Edits to an antibody Fv against a bacterial Rop family protein

The target is a bacterial Rop family plasmid primer RNA-binding protein: METEDTKAKLKKLNAQATGLKMDLHDLAEDLPTGWERIREVAEKTYQAYHDLDALRKQMAEADG

The starting antibody Fv, numbered sequentially along each chain, is: VH: EVQLVQSGGGLVQPGRSLRLSCTASGFNFSKRTMSWVRQAPGKGLEWVGFIRSKSNGYTTEYAASVKGRFTISRDDSKSIAYLQMNSLKTEDTAVYYCTRLPYGFNYWGQGTLVTVSS VL: DVVMTQSPLSLPVTPGEPASISCRSSQSLVDSEDVNWLDWYLQKPGQSPQLLIYLVYNRASGVPDRFSGSGSGTDFTLKISRVEAEDVGVYYCMQRIDTDQLTFGPGTKVDIK

Folding the sequences together gives this model.
């Protein structure tokens, strides 16, 4: 059993994180408009990169 | 709500010019790349060109089929994007859509028909 | 320019069944950060196109979860897990890896059989 599911998951997470990075940048450019959404966008973005980092570490440990 | 409202189409003879307008609302127009996409009758979608935001220098890019004949511009104070079409050919006959980036083309105008016919 | 192809060009479907559309590019669509710049659009009869999926995997707002994307490099797939009558129309892929020349695929017409 290879790590094919894990590699596919990584690609999906990377695309999601990239989309949320765009949301974060877009919100910053619109300020002060949309300030009510800062906490929501920041939390989603944080979670996406946290999950991405955790998965990358798991893959590195499995290879090691 | 994001809206892109288009105007300026019609019937023209080959060699003539038309200008299309796209009025935007519901988003920060000055921060967005604005683009034009066309669709000839019964055909697929063809990207025409775009104009980048002020912070990216208002640079433009065009498909080879229109480069040198079409000019994209914008007026950020009025939130309007323009497509100036010169030296029109019959193969330019299409519905023209305005749209925006960067999430792909996530909002589209209603489309404006341009018919180039002798 | 990056040439985009799609297969099949015409896809008759029965409601309730899955459907799959392939998109292929003449050059890799992956950037240096392992992000693939491939989007999917649907144009329903008589309507403007609408974004379905951006960056291979991300469903646009309001797009139901029966639509999904996959692939990398030069080979990409759009899947509809259970086709509904409202899914009729023409599906286009589009590449954005070339930031100066965006190109669409030729389209796949999905129609009820």
């Amino acid at each position: 059993m290879e790590t094919e599911d894990t590699k596919a998951k990584l690609k999906k997470l990377n695309a999601q994180a990239t989309g949320l990075k765009m949301d974060l940048h877009d919100l910053a450019e619109d300020l002060p408009t949309g300030w009510e959404r800062i906490r929501e966008v920041a939390e989603k973005t944080y979670q996406a990169y946290h999950d991405l980092d955790a998965l990358r570490k798991q893959m590195a440990e499995a290879d090691g | 709500e994001v809206q892109l409202v288009q105007s300026g189409g019609g019937l023209v003879q080959p060699g003539r010019s038309l200008r299309l307008s796209c009025t935007a609302s519901g988003f920060n127009f000055s921060k967005r790349t604005m683009s034009w996409v066309r669709q000839a009758p019964g055909k697929g979608l063809e990207w025409v060109g775009f104009i980048r935001s002020k912070s990216n220098g208002y640079t433009t890019e065009y498909a080879a089929s229109v480069k040198g004949r079409f000019t994209i511009s914008r007026d950020d104070s009025k939130s309007i994007a323009y497509l100036q079409m010169n030296s029109l050919k019959t193969e330019d006959t299409a519905v023209y859509y305005c749209t925006r980036l960067p999430y792909g083309f996530n909002y589209w105008g209603q489309g404006t028909l341009v018919t180039v016919s002798s | 320019d990056v040439v985009m192809t799609q297969s099949p060009l015409s896809l008759p479907v029965t409601p309730g069944e899955p459907a799959s559309i392939s998109c292929r590019s003449s050059q890799s669509l992956v950037d240096s950060e392992d992000v693939n710049w491939l989007d999917w659009y649907l144009q329903k009869p008589g309507q403007s196109p609408q974004l379905l999926i951006y960056l291979v995997y991300n469903r646009a707002s309001g797009v139901p979860d029966r639509f999904s994307g996959s692939g990398s490099g030069t080979d990409f797939t759009l899947k509809i897990s259970r086709v509904e009558a409202e899914d009729v129309g023409v599906y286009y892929c589009m590449q954005r890896i070339d930031t100066d020349q965006l190109t669409f695929g030729p389209g796949t017409k999905v129609d009820i059989k």

All structures and binding changes described here are computer predictions, and none is a laboratory measurement.

The first trial changes heavy Pro102 to Val and light Asp34 to Thr. The proline grazes target Met22, and the aspartate's backbone hydrogen-bonds to target Asn14. The predicted effect is strongly negative, and the variant cannot be placed reliably on the target. Either edit may disturb the shape of its loop.

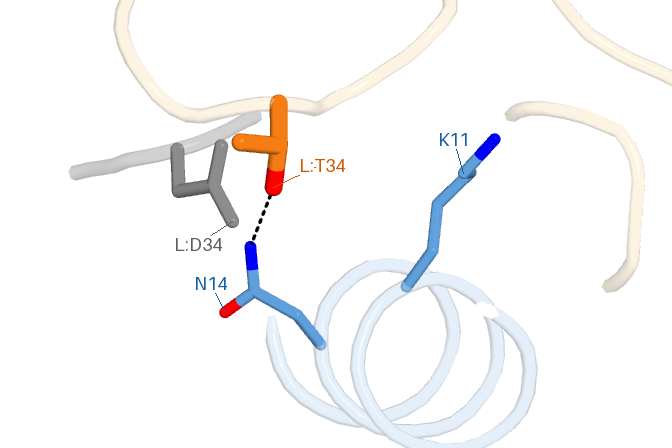
Light Asp34 to Thr near target Lys11 and Asn14, with the old side chain gray, the new one orange and target residues blue. Here and below, any dashes link polar atoms that lie close in one sampled model; a bond that most other predictions lack is treated as absent in the text.

The second trial changes only light Asp34 to Asn, at the same backbone contact with target Asn14. Computed binding goes down sharply, with no dependable pose. Asparagine keeps the shape of aspartate but, like threonine, lacks its charge, which suggests that an acid matters here near target Lys11.

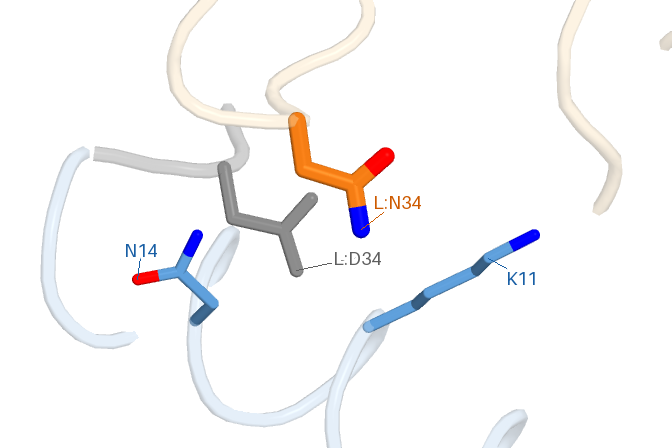
Light Asp34 to Asn, with target Lys11 and Asn14.

Light Val35, which rests against target Thr18, becomes Arg in the third trial. This is predicted to be harmful, and the binding position becomes uncertain. A long, positive side chain may be a poor fit so close to target Lys21.

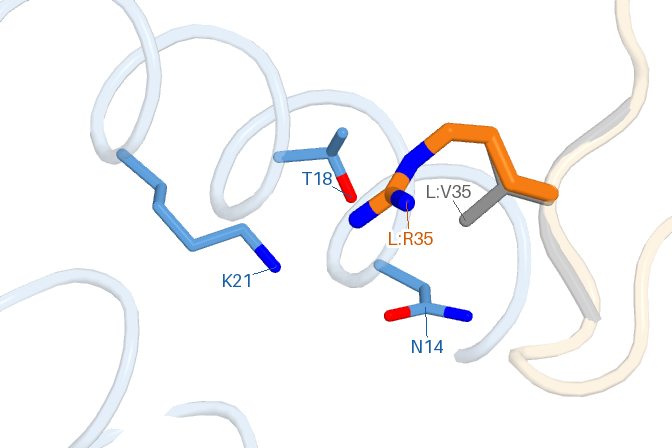
Light Val35 to Arg, overlaid on the baseline pose, with target Asn14, Thr18 and Lys21.

The fourth trial pairs heavy Asn28 to Glu with light Asn58 to His. The heavy asparagine hydrogen-bonds to target Asp30, and the light one to the backbone of target Ala15. The result is a large predicted loss and no settled pose. Glutamate could be repelled by Asp30, although the histidine may also contribute.

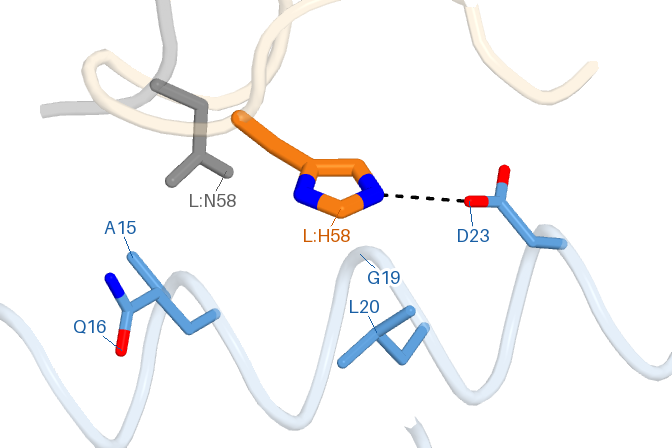
Light Asn58 to His, with target Ala15, Gln16, Gly19, Leu20 and Asp23.

The fifth trial changes heavy Asn28 to His, again at target Asp30, and light Tyr57 to Glu. The tyrosine lies across target Lys11, Lys12 and Ala15. The modelled interface deteriorates severely, leaving no trustworthy contacts. An acid might seem suited to lysines, but the ring's cover over their carbon chains may matter more; the heavy edit could equally be responsible.

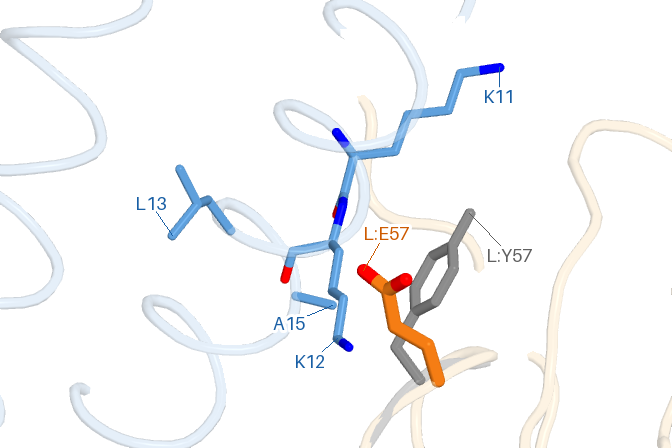
Light Tyr57 to Glu, overlaid on the baseline pose, with target Lys11, Lys12, Leu13 and Ala15.

The sixth trial combines heavy Tyr103 to Asn with light Tyr57 to His. Tyr103 leans on and hydrogen-bonds to target Met22 and Asp23, while Tyr57 covers the target's Lys11, Lys12 and Ala15. The pair is predicted to be very harmful, and no clear binding mode emerges. Both replacements are shorter and more polar, and may leave these surfaces uncovered.

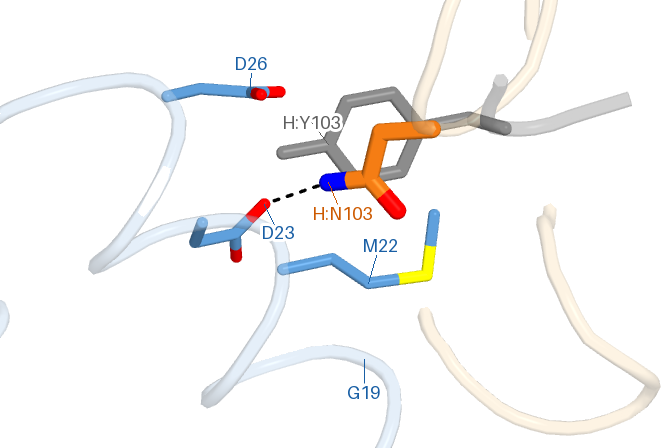
Heavy Tyr103 to Asn, with target Gly19, Met22, Asp23 and Asp26.

In the seventh trial, heavy Pro102 becomes Lys and light Leu55 becomes Phe. The proline just reaches target Met22, and the leucine sits against target Thr18. Computed binding goes down steeply, and the pose is unresolved. The loop may need proline's rigidity, or phenylalanine may crowd the target helix.

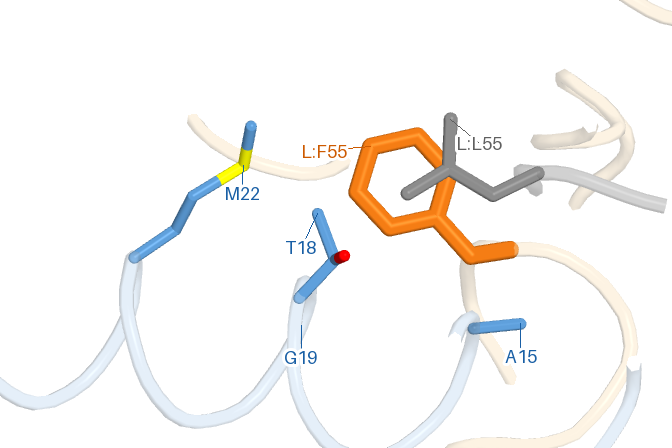
Light Leu55 to Phe, with target Ala15, Thr18, Gly19 and Met22.

The eighth trial changes heavy Leu101 to Gly and light Asn36 to Asp, neither original residue having a consistent target contact. The predicted effect is positive, and both edits enter the baseline. Asp36 forms a salt bridge with target Lys11, which also gains a hydrogen bond to the backbone of light Asp34. Gly101 stays out of contact. Heavy Asn28 adds a backbone hydrogen bond to target Asp30 and heavy Arg32 settles against target Asp26, while heavy Tyr103 loses target Asp23. The new charge pair is a plausible cause, but glycine may also help by reshaping its loop.

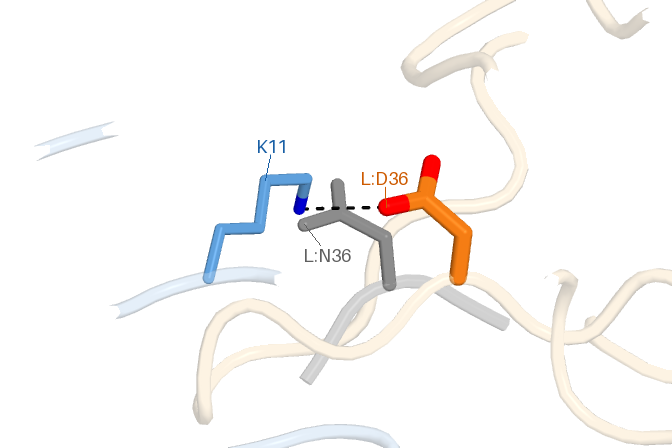
Light Asn36 to Asp, with target Lys11.

The ninth trial changes light Leu55 to Ser and light Tyr57 to Ala. In the current baseline, the leucine touches target Thr18 and Met22, and the tyrosine target Lys12 and Ala15. A large predicted loss follows, with no reliable placement. Shrinking both side chains probably removes much of the nonpolar surface that meets the helix.

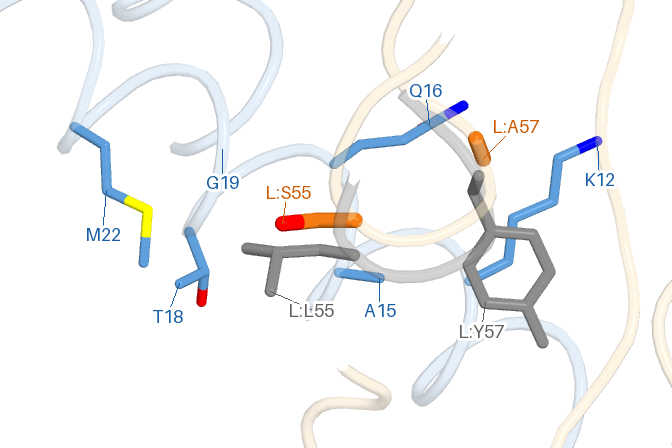
Light Leu55 to Ser and Tyr57 to Ala, with target Lys12, Ala15, Gln16, Thr18, Gly19 and Met22.

Light Asp36, salt-bridged to target Lys11, becomes Lys in the tenth trial. The predicted effect is strongly negative, and the complex has no well-defined pose. The reversal probably turns attraction into repulsion, consistent with the preference for an acid at nearby light position 34.

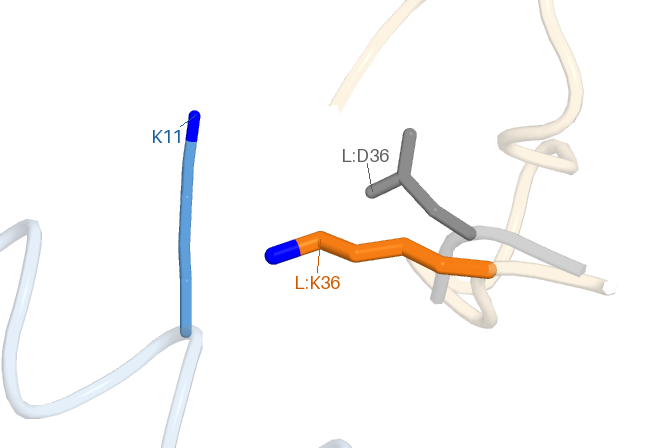
Light Asp36 to Lys, with target Lys11.

The eleventh trial changes light Val35 to Leu and light Asn58 to Trp. The valine brushes target Lys11, Asn14 and Thr18; the asparagine hydrogen-bonds to the target's Ala15 backbone and touches Gln16. The modelled interface deteriorates. Leu35 meets target Asn14, Ala15 and Thr18, while Trp58 spreads over target Gln16, Gly19, Leu20 and Asp23, hydrogen-bonding to the last. Contacts also form elsewhere, but heavy Asn28 loses its hydrogen bonds to target Glu29 and Asp30. The added bulk may shift the antibody at the heavy chain's expense.

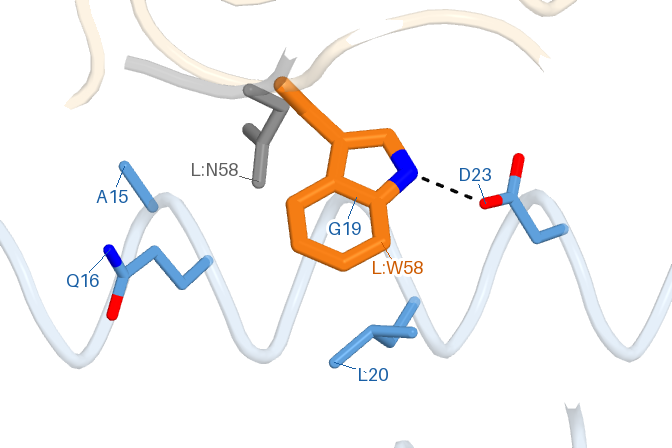
Light Asn58 to Trp, with target Ala15, Gln16, Gly19, Leu20 and Asp23.

The twelfth trial changes light Leu55, which contacts target Thr18 and Met22, to Ile. The edit is predicted to be harmless but offers no clear gain, so the baseline keeps leucine. Isoleucine retains those contacts and also reaches target Ala15, suggesting that a hydrophobic side chain of this size is enough.

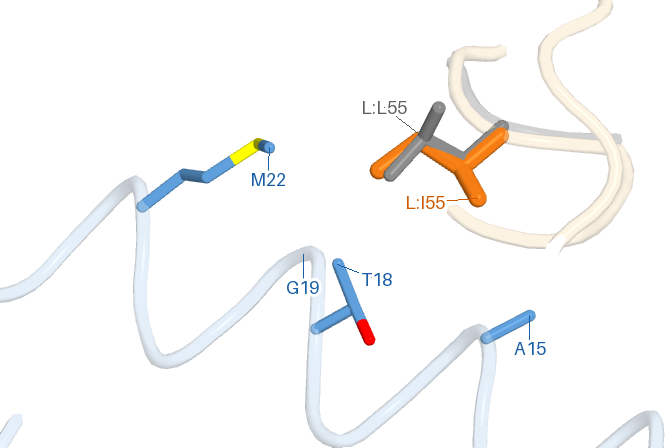
Light Leu55 to Ile, with target Ala15, Thr18, Gly19 and Met22.

The thirteenth trial pairs heavy Asn28 to His with light Tyr57 to Met. Asn28 hydrogen-bonds to the backbone of target Glu29 and, through its own backbone, to target Asp30; Tyr57 rests on target Lys12 and Ala15. Computed binding goes down substantially. His28 bonds to the target backbone at Glu29 and Leu31, and Met57 keeps the tyrosine's partners while adding target Gln16. Heavy Lys31 loses its salt bridge to Glu29 and the Asn28 bond to Asp30 disappears, but the contacts do not readily explain so large a drop.

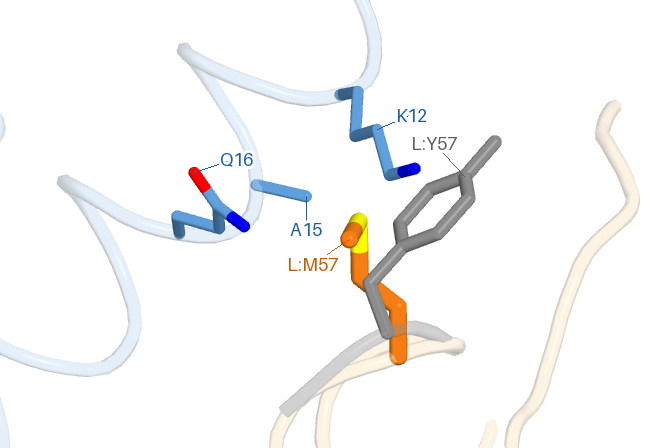
Light Tyr57 to Met, with target Lys12, Ala15 and Gln16.

The fourteenth trial changes heavy Arg32 to Lys and light Asn58 to Gln. The arginine forms salt bridges with target Asp26 and Asp30, while the asparagine bonds to the target's Ala15 backbone and touches Gln16. The modelled interface improves, and both edits are carried forward. Lys32 pairs with target Glu29 as well as Asp26 and Asp30, and Gln58 lies against Ala15 and Gln16 without the hydrogen bond. Heavy Arg100 gains a salt bridge to Asp26, while heavy Lys31 loses its bridge to Glu29. The smaller charged tip of lysine may fit this acidic cluster better, though neither edit is tested alone.

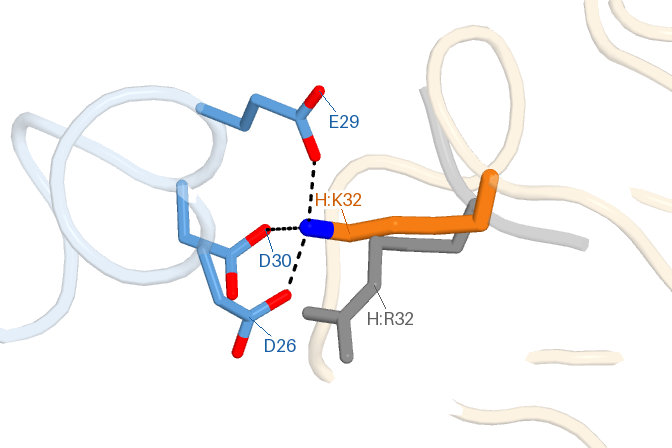
Heavy Arg32 to Lys, with target Asp26, Glu29 and Asp30.

In the fifteenth trial, heavy Tyr103 becomes Lys. In this baseline the tyrosine again touches both target Met22 and Asp23, hydrogen-bonding to the latter. There is a predicted gain, and Lys103 joins the baseline. It keeps both partners and forms a salt bridge with Asp23, while heavy Pro102 comes to rest against Met22. Lysine probably supplies both reach and a complementary charge, which the asparagine tried earlier lacks.

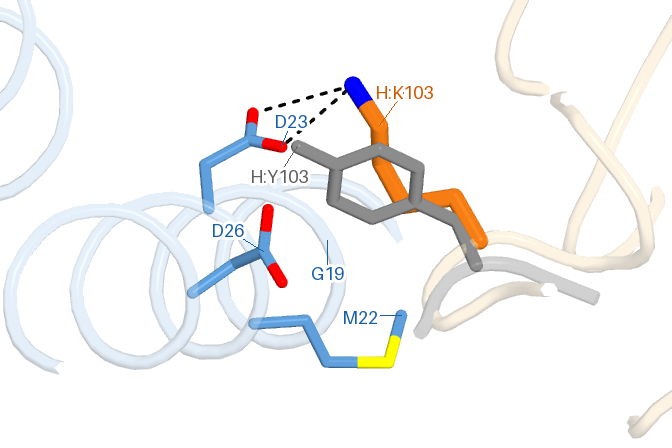
Heavy Tyr103 to Lys, with target Gly19, Met22, Asp23 and Asp26.

The sixteenth trial changes light Leu55, now against target Ala15 and Thr18, to Gln. This is predicted to be very harmful, and the edit is dropped. Glutamine retains only Thr18, and heavy Lys32 loses a hydrogen bond to the backbone of target Asp26. Given the tolerance for isoleucine, the likely problem is a polar amide in a site that prefers hydrocarbon.

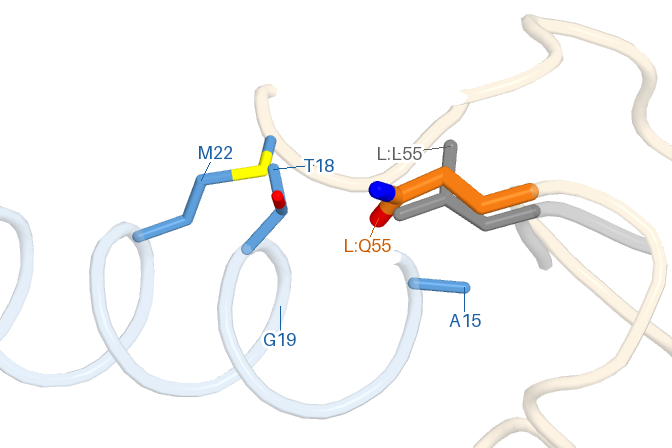
Light Leu55 to Gln, with target Ala15, Thr18, Gly19 and Met22.

The seventeenth trial combines heavy Asn28 to Gln with light Tyr57 to Leu. The asparagine hydrogen-bonds to target Glu29 and Asp30, and the tyrosine covers target Lys12 and Ala15. The predicted effect is negative, so the baseline stands. Gln28 keeps the backbone bond to Asp30 but only touches Glu29, and Leu57 loses Ala15. Either loss could account for the result.

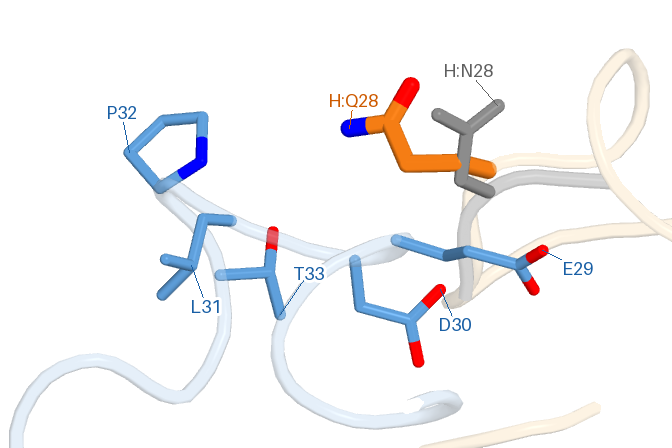
Heavy Asn28 to Gln, with target Glu29, Asp30, Leu31, Pro32 and Thr33.

The best design overall is that of the fifteenth trial, carrying heavy Arg32 to Lys, Leu101 to Gly and Tyr103 to Lys, with light Asn36 to Asp and Asn58 to Gln. It shows a large predicted gain over the start and a confidently modelled interface.

Its sequence is: VH: EVQLVQSGGGLVQPGRSLRLSCTASGFNFSKKTMSWVRQAPGKGLEWVGFIRSKSNGYTTEYAASVKGRFTISRDDSKSIAYLQMNSLKTEDTAVYYCTRGPKGFNYWGQGTLVTVSS VL: DVVMTQSPLSLPVTPGEPASISCRSSQSLVDSEDVDWLDWYLQKPGQSPQLLIYLVYQRASGVPDRFSGSGSGTDFTLKISRVEAEDVGVYYCMQRIDTDQLTFGPGTKVDIK

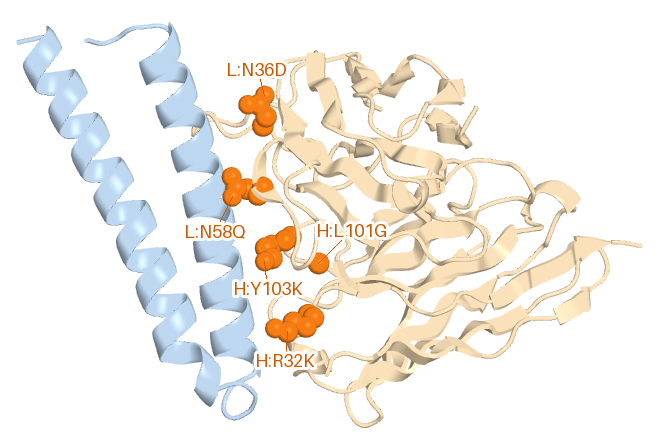
The final complex, with the target pale blue, the binder pale orange and side chains that differ from the start as orange spheres.

The predictions favor a binder that matches the charges along the target's helical face. Target Lys11 calls for acids at light 34 and 36. Target Asp23, Asp26, Glu29 and Asp30 call for bases, supplied by heavy Lys32, Arg100 and Lys103. Between these regions, the target's Ala15, Thr18 and Met22 suit nonpolar contact from leucine or isoleucine at light 55, supported by light Trp37 and heavy Pro102. Light Tyr57 and Gln58 cover target Lys12, Ala15 and Gln16, and heavy Asn28 hydrogen-bonds at the acidic end.

The predictions disfavor neutralizing light Asp34, placing a positive charge at light 35 or 36, and making light 55 polar. Heavy Asn28, heavy Pro102 and light Tyr57 also appear worth keeping, although they are only ever replaced in paired edits. Bulk that adds contacts does not by itself improve computed binding.